A phenylalanine on one helix of the Myb-like domain-containing protein from Rhizophagus irregularis was the landmark of this target site. Leucine, methionine and glutamate side chains shared its helix, and a stretch rich in aromatic residues lay nearby.

The target sequence was: MENHQENTWPLYEEMLLFELVNEHGKKDWTLIASELAAKSFKKSSERTATNCKIKYDELFSNYYNPFIQQ

The starting binder, a helical miniprotein of 75 residues, was: SKKEEKEIKKLKKEAEKIRKLAKTDPKNLKKYLKEAKKIFKKAIKFSPTKESIQLAKLAFGIMFQVSGMIEQQNQ

All structures and outcomes here were computed rather than measured, and real binding may differ. Each design was compared with the parent sequence, meaning the best one up to that point.

The first design made the replacement Phe60→Leu in the binder's third helix. The starting binder could not be placed reliably on the target, so the old residue had no known partners. The modeled complex suggested that the replacement tightened binding. Leu60 rested against the target's Glu14 and Met15, where a flexible aliphatic side chain probably fitted better than a rigid ring. This became the parent sequence.

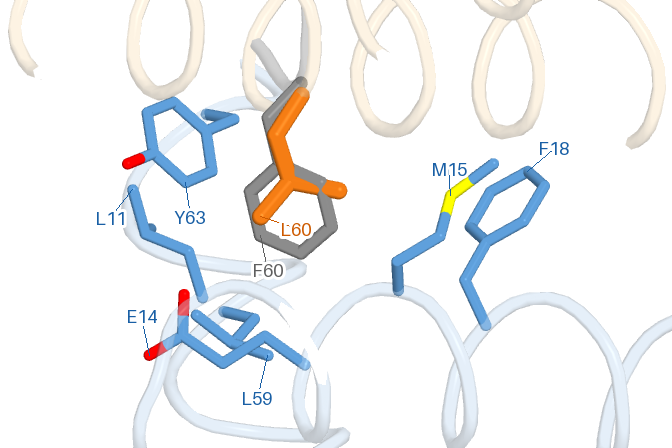
Phe60→Leu near the target's Glu14, Met15 and Phe18, with the old side chain gray, the new one orange and target residues blue. Here and below, any dashes link polar atoms that lie close in one sampled model; a bond that most other predictions lack is treated as absent in the text.

The next design combined Gln65→Ser and Glu71→Gln, both in the third helix. Gln65 had grazed the target's Tyr63 and Tyr64, while Glu71 had formed a salt bridge with the target's Lys26. Predicted binding by this variant trailed that of the parent sequence, and its position on the target became uncertain. Neutral glutamine cannot form a salt bridge, which was a plausible cause, although the serine may also have contributed.

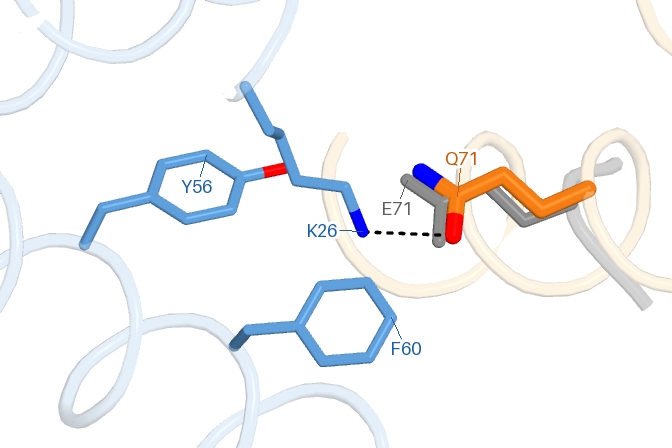
Glu71→Gln beside the target's Lys26, Tyr56 and Phe60.

Leu60→Val was then paired with Ser67→Tyr. Leu60 had lain against the target's Glu14 and Met15, and Ser67 against the landmark phenylalanine, Phe18. With these replacements, the expected affinity fell sharply, and no dependable complex emerged. Valine is shorter than leucine and less suited to a helix, while tyrosine needs far more room than serine, so either could have spoiled the fit.

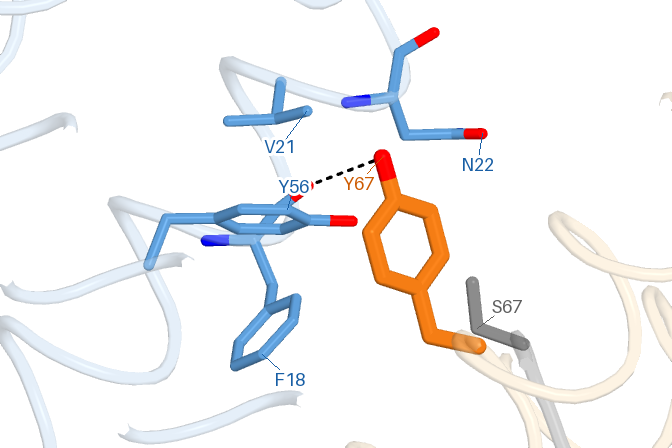
Ser67→Tyr with the target's Phe18, Val21, Asn22 and Tyr56.

Phe64→Leu altered a third-helix residue nestled among the target's Phe18, Tyr56, Leu59, Phe60 and Tyr63. The binder bearing it was predicted to stick far worse than the parent sequence, and its placement was unreliable. Leucine is hydrophobic too, but it presumably lacked the reach and flat face needed to fill this largely aromatic pocket.

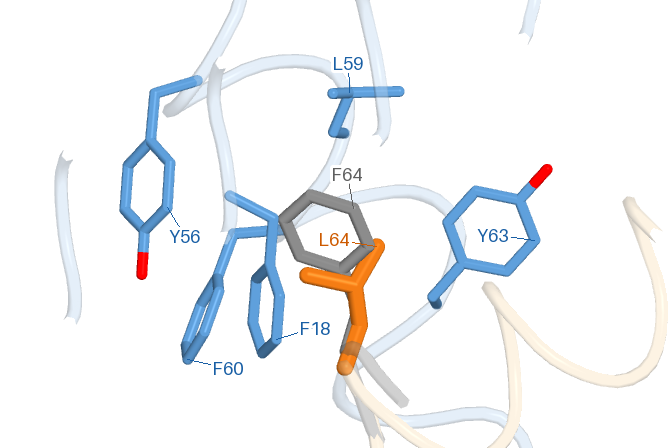
Phe64→Leu among the target's Phe18, Tyr56, Leu59, Phe60 and Tyr63.

Another design joined Ile44→Met, in the second helix, to Gln72→Glu, in the third. Ile44 had made no lasting contact, and Gln72 had hydrogen-bonded to the target's Tyr64. Relative to the parent sequence, the pair strengthened the modeled association. Met44 reached the target's Leu11, and Glu72 kept the hydrogen bond while also leaning against Tyr64. Extra packing at either end of the interface may have helped, but the two effects could not be separated. Both replacements were carried forward.

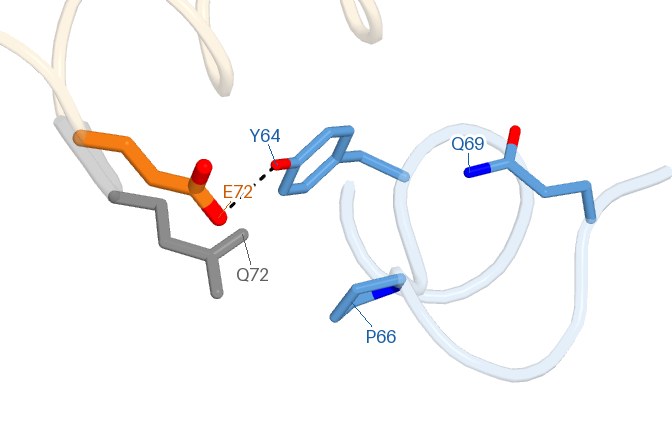
Gln72→Glu near the target's Tyr64, Pro66 and Gln69.

Leu60→Tyr and Glu71→Asp came next, changing the binder residues that met the target's Glu14 and Met15 and its Lys26, respectively. The sequence containing them was computed to bind much more loosely, with no trustworthy docking arrangement. Tyrosine put a ring back where leucine had been preferred to phenylalanine. Aspartate kept the negative charge but might have been too short to reach the lysine, and neither replacement could be singled out.

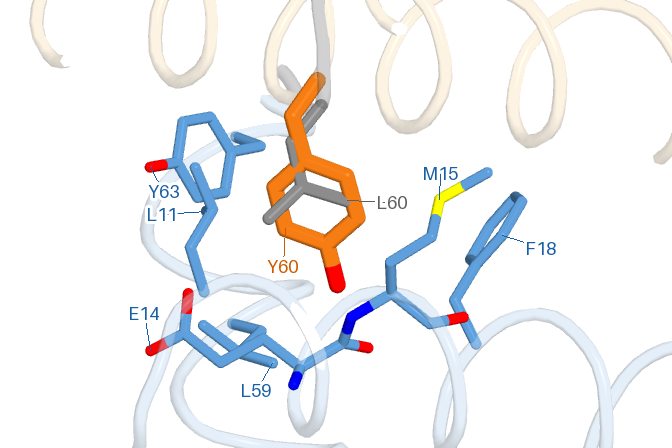
Leu60→Tyr with the target's Leu11, Glu14, Met15 and Phe18.

Phe64→Tyr added a hydroxyl to the binder's ring in the pocket lined by the target's Phe18, Tyr56, Leu59, Phe60 and Tyr63. The modeled complex suggested that this loosened binding. The new tyrosine hydrogen-bonded to the backbone of the target's Glu14 and kept most of the pocket contacts, but lost the target's Phe60. Elsewhere, the binder's Met69 settled against the target's Tyr64. The hydrogen bond apparently did not repay the cost of burying a polar group and shifting the ring.

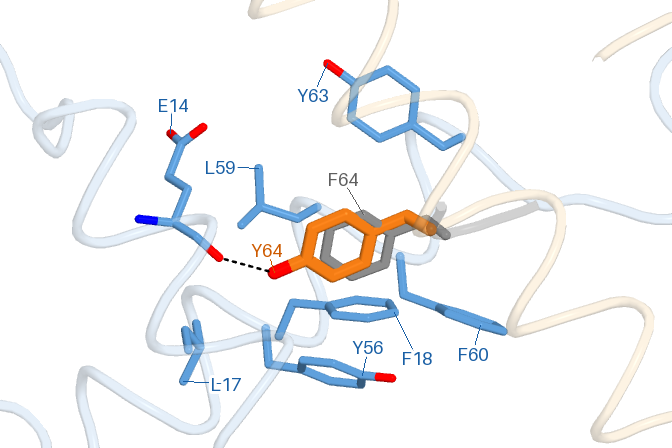
Phe64→Tyr amid the target's Glu14, Phe18, Tyr56, Leu59, Phe60 and Tyr63.

Phe64→Trp tried a larger ring system at the same binder position, where phenylalanine touched the target's Phe18 and the surrounding pocket. Predicted binding fell far behind that of the parent sequence, and the binder no longer had a well-defined position. Taken with leucine and tyrosine, this implied a pocket closely matched to an unsubstituted phenyl ring.

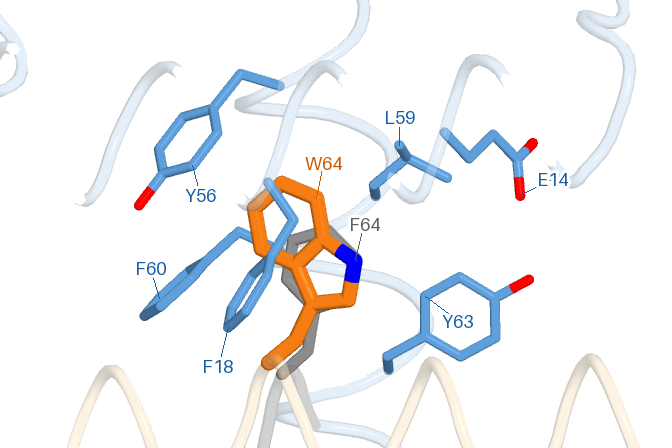
Phe64→Trp surrounded by the target's Phe18, Tyr56, Leu59, Phe60 and Tyr63.

Glu72→Ser shortened the binder side chain that had both hydrogen-bonded to and leaned on the target's Tyr64. With this replacement, the computed affinity stayed about where it was. Serine only brushed the tyrosine, so the glutamate's contacts seemed to be worth little, perhaps because water competed for them at the rim of the interface. The parent sequence kept Glu72.

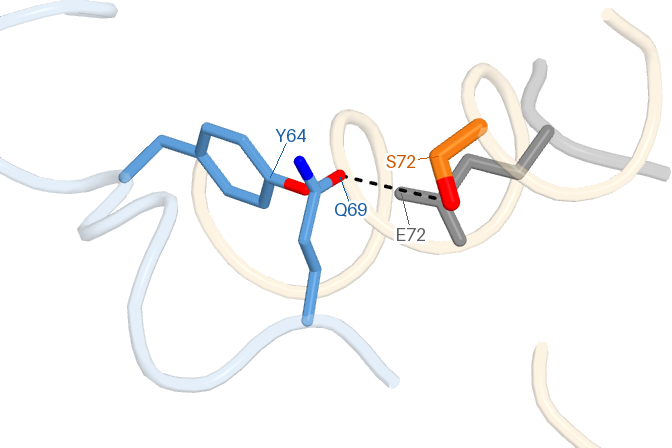
Glu72→Ser next to the target's Tyr64 and Gln69.

Lys37→Gln, in the second helix, was tested with Leu60→Val. Both old residues had touched the target's Met15, and Leu60 had also met its Glu14. The binder bearing this pair was expected to stick much worse than the parent sequence, and the model could not settle on a complex. Valine had now appeared in two such designs, which cast suspicion on it, though losing the lysine's length and charge may also have mattered.

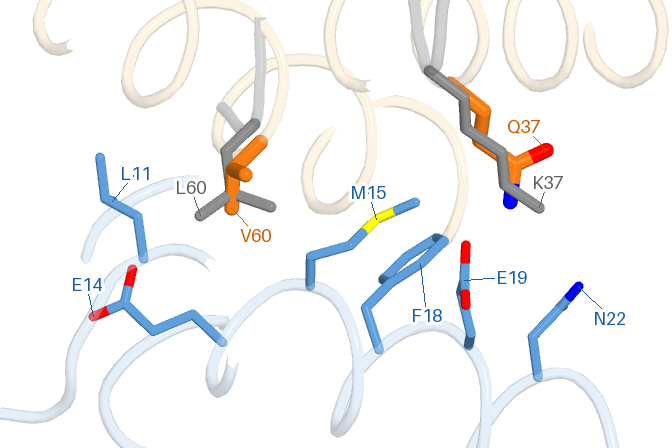
Lys37→Gln and Leu60→Val around the target's Glu14, Met15, Phe18 and Glu19.

Ile53→Glu and Ala56→Ile changed third-helix residues that had each made only glancing contact with the target's Leu11. Relative to the parent sequence, they left the predicted association essentially unaltered. Glu53 remained marginal, whereas Ile56 pressed against Leu11. The binder's Lys23 also reached the target's Gln69, its Met44 reached Tyr12, and its Gln65 hydrogen-bonded to the backbone of Asn65. However, Leu60 lost the target's Met15, so peripheral gains may have been offset by a loss near the center. Neither replacement was kept.

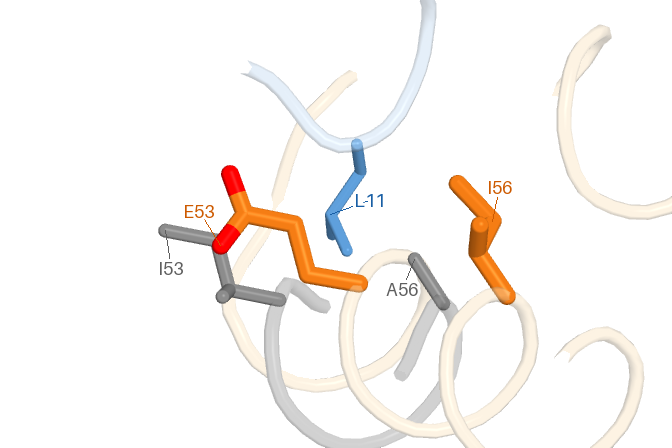
Ala56→Ile and Ile53→Glu beside the target's Leu11.

Leu60→Ala, made alone, cut back to a methyl group the binder side chain lying on the target's Glu14 and Met15. This sequence was modeled to bind far more loosely and could not be docked with any certainty. Alanine favors helices, so lost packing was the likelier explanation. Position 60 appeared to need more reach than alanine or valine offered, without the bulk of a ring.

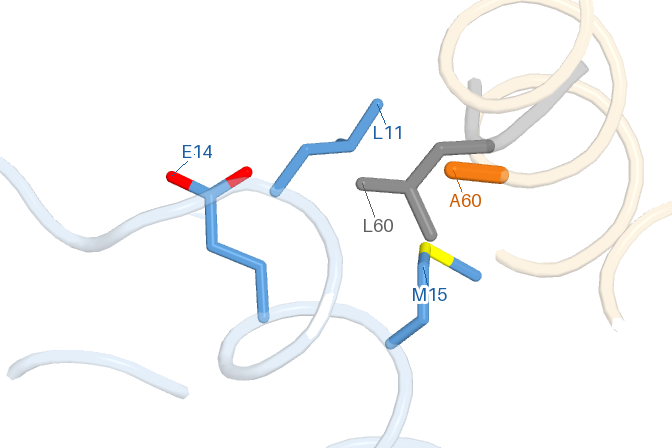
Leu60→Ala facing the target's Leu11, Glu14 and Met15.

Phe40→Pro, in the second helix, was combined with Lys57→Arg, in the third. Phe40 had covered the target's Leu11 and Met15, and Lys57 had lain along Leu11. The modeled complex suggested that the pair loosened binding. Pro40 held only Met15, while Arg57 kept Leu11 and added a salt bridge to the target's Glu14. The binder's Lys37 and Met63 both lost Met15, although its Met44 gained Tyr12 and Met15 and its Ala56 gained Leu11. Proline, which removes the ring and disrupts a helix, was the more likely cause.

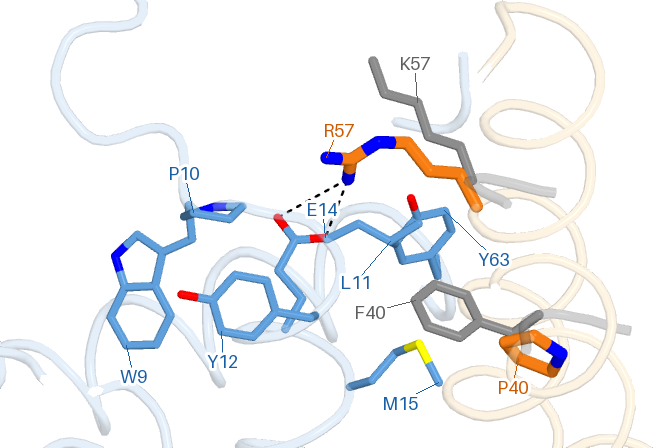
Lys57→Arg and Phe40→Pro near the target's Leu11, Tyr12, Glu14 and Met15.

Lys57→Arg was then tried with Met69→Leu, also in the third helix. Lys57 had rested on the target's Leu11, and Met69 had only skimmed its Tyr64. Predicted binding by this variant far surpassed that of the parent sequence. Arg57 stayed on Leu11, this time without a salt bridge, and Leu69 sat against the target's Tyr64 and Phe67. From the binder's first helix, Arg19 and Lys23 also closed on Phe67, with Lys23 hydrogen-bonding to its backbone. Enclosing that ring plausibly explained the gain, although leucine was not tested apart from arginine. This became the parent sequence.

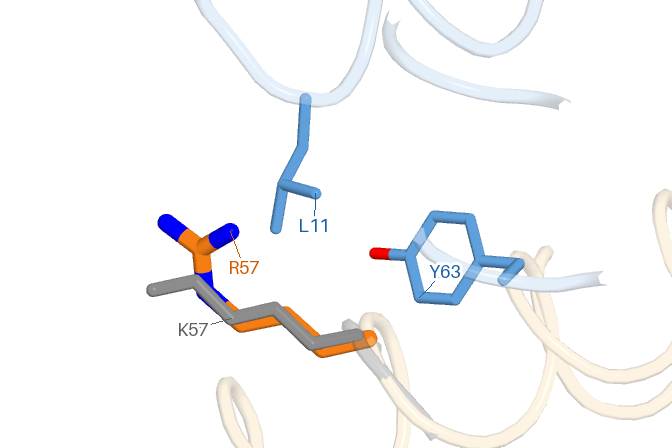
Lys57→Arg alongside the target's Leu11 and Tyr63.

Lys37→Arg and Gln65→Asn followed. In the current parent sequence, Lys37 lay against the target's Met15 and Glu19 and formed a salt bridge with the latter. Gln65 touched the target's Tyr63 and Phe67 and hydrogen-bonded to the Tyr63 backbone. With these replacements, the expected affinity dropped steeply. Arg37 preserved the lysine's contacts, and the binder's Glu71 gained the target's Phe60. Asn65 kept the backbone bond and added a hydrogen bond to the target's Gln69, but no longer packed against either ring, while Arg19 and Lys23 let go of Phe67. The shorter amide may have undone the cluster around Phe67, though an effect of the arginine could not be excluded.

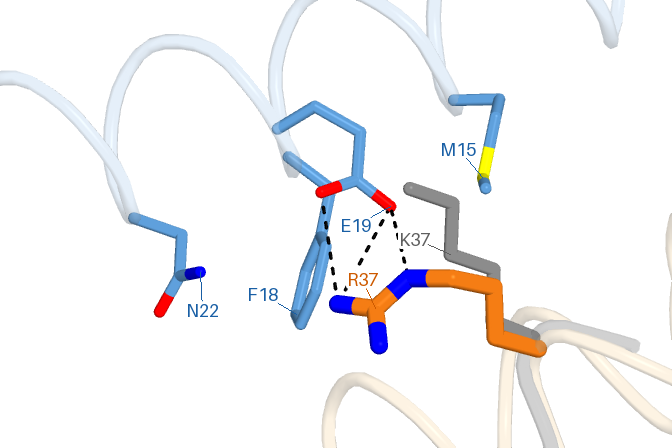
Lys37→Arg with the target's Met15, Phe18, Glu19 and Asn22.

Thr24→Lys, in the first helix, accompanied Met44→Ile, in the second. Thr24 had no persistent partner on the target, and Met44 by now only grazed its Leu11 and Tyr12. The binder bearing both was predicted to stick about as well as the parent sequence. Neither new residue held a stable contact, and the binder's Lys37 lost the target's Met15. Both positions were probably too peripheral to matter much, and the parent sequence was retained.

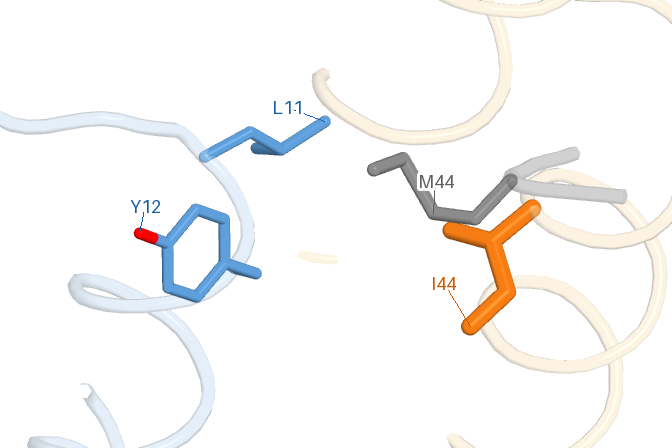
Met44→Ile near the target's Leu11 and Tyr12.

The best design overall was the one that introduced Lys57→Arg and Met69→Leu on top of Phe60→Leu, Ile44→Met and Gln72→Glu. It had a well-defined modeled interface and was predicted to bind far better than the starting binder.

Its sequence was: SKKEEKEIKKLKKEAEKIRKLAKTDPKNLKKYLKEAKKIFKKAMKFSPTKESIQLARLALGIMFQVSGLIEEQNQ

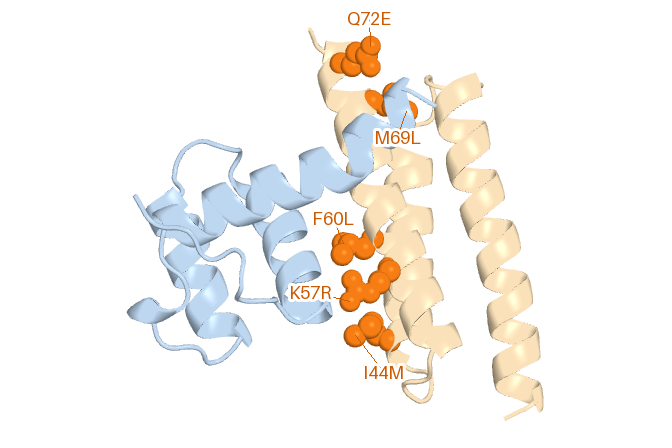
The whole final complex, with the target pale blue, the binder pale orange and the side chains that differ from the start as orange spheres.

Above all, the predictions favored phenylalanine at binder position 64, in the target's aromatic pocket beside Phe18, and leucine at position 60, over the target's Glu14 and Met15. Around them, the binder's Leu33, Met63 and small Ser67 flanked Phe18, Phe40 covered Leu11 and Met15, and Arg57 lay along Leu11. The strongest predicted binding came with the target's Phe67 enclosed by the binder's Leu69, Gln65, Arg19 and Lys23. The favored charges were Lys37 opposite the target's Glu19 and Glu71 opposite its Lys26, although neither was varied alone. Binder positions 24, 44, 53, 56 and 72 appeared more tolerant.

The predictions argued against leucine, tyrosine or tryptophan at position 64 and against small or aromatic residues at position 60. On the evidence of paired replacements only, they also discouraged proline at 40, a bulky ring at 67, shortening Gln65, and shortening or neutralizing Glu71. Closely fitted nonpolar packing seemed to count for more on this target than additional hydrogen bonds.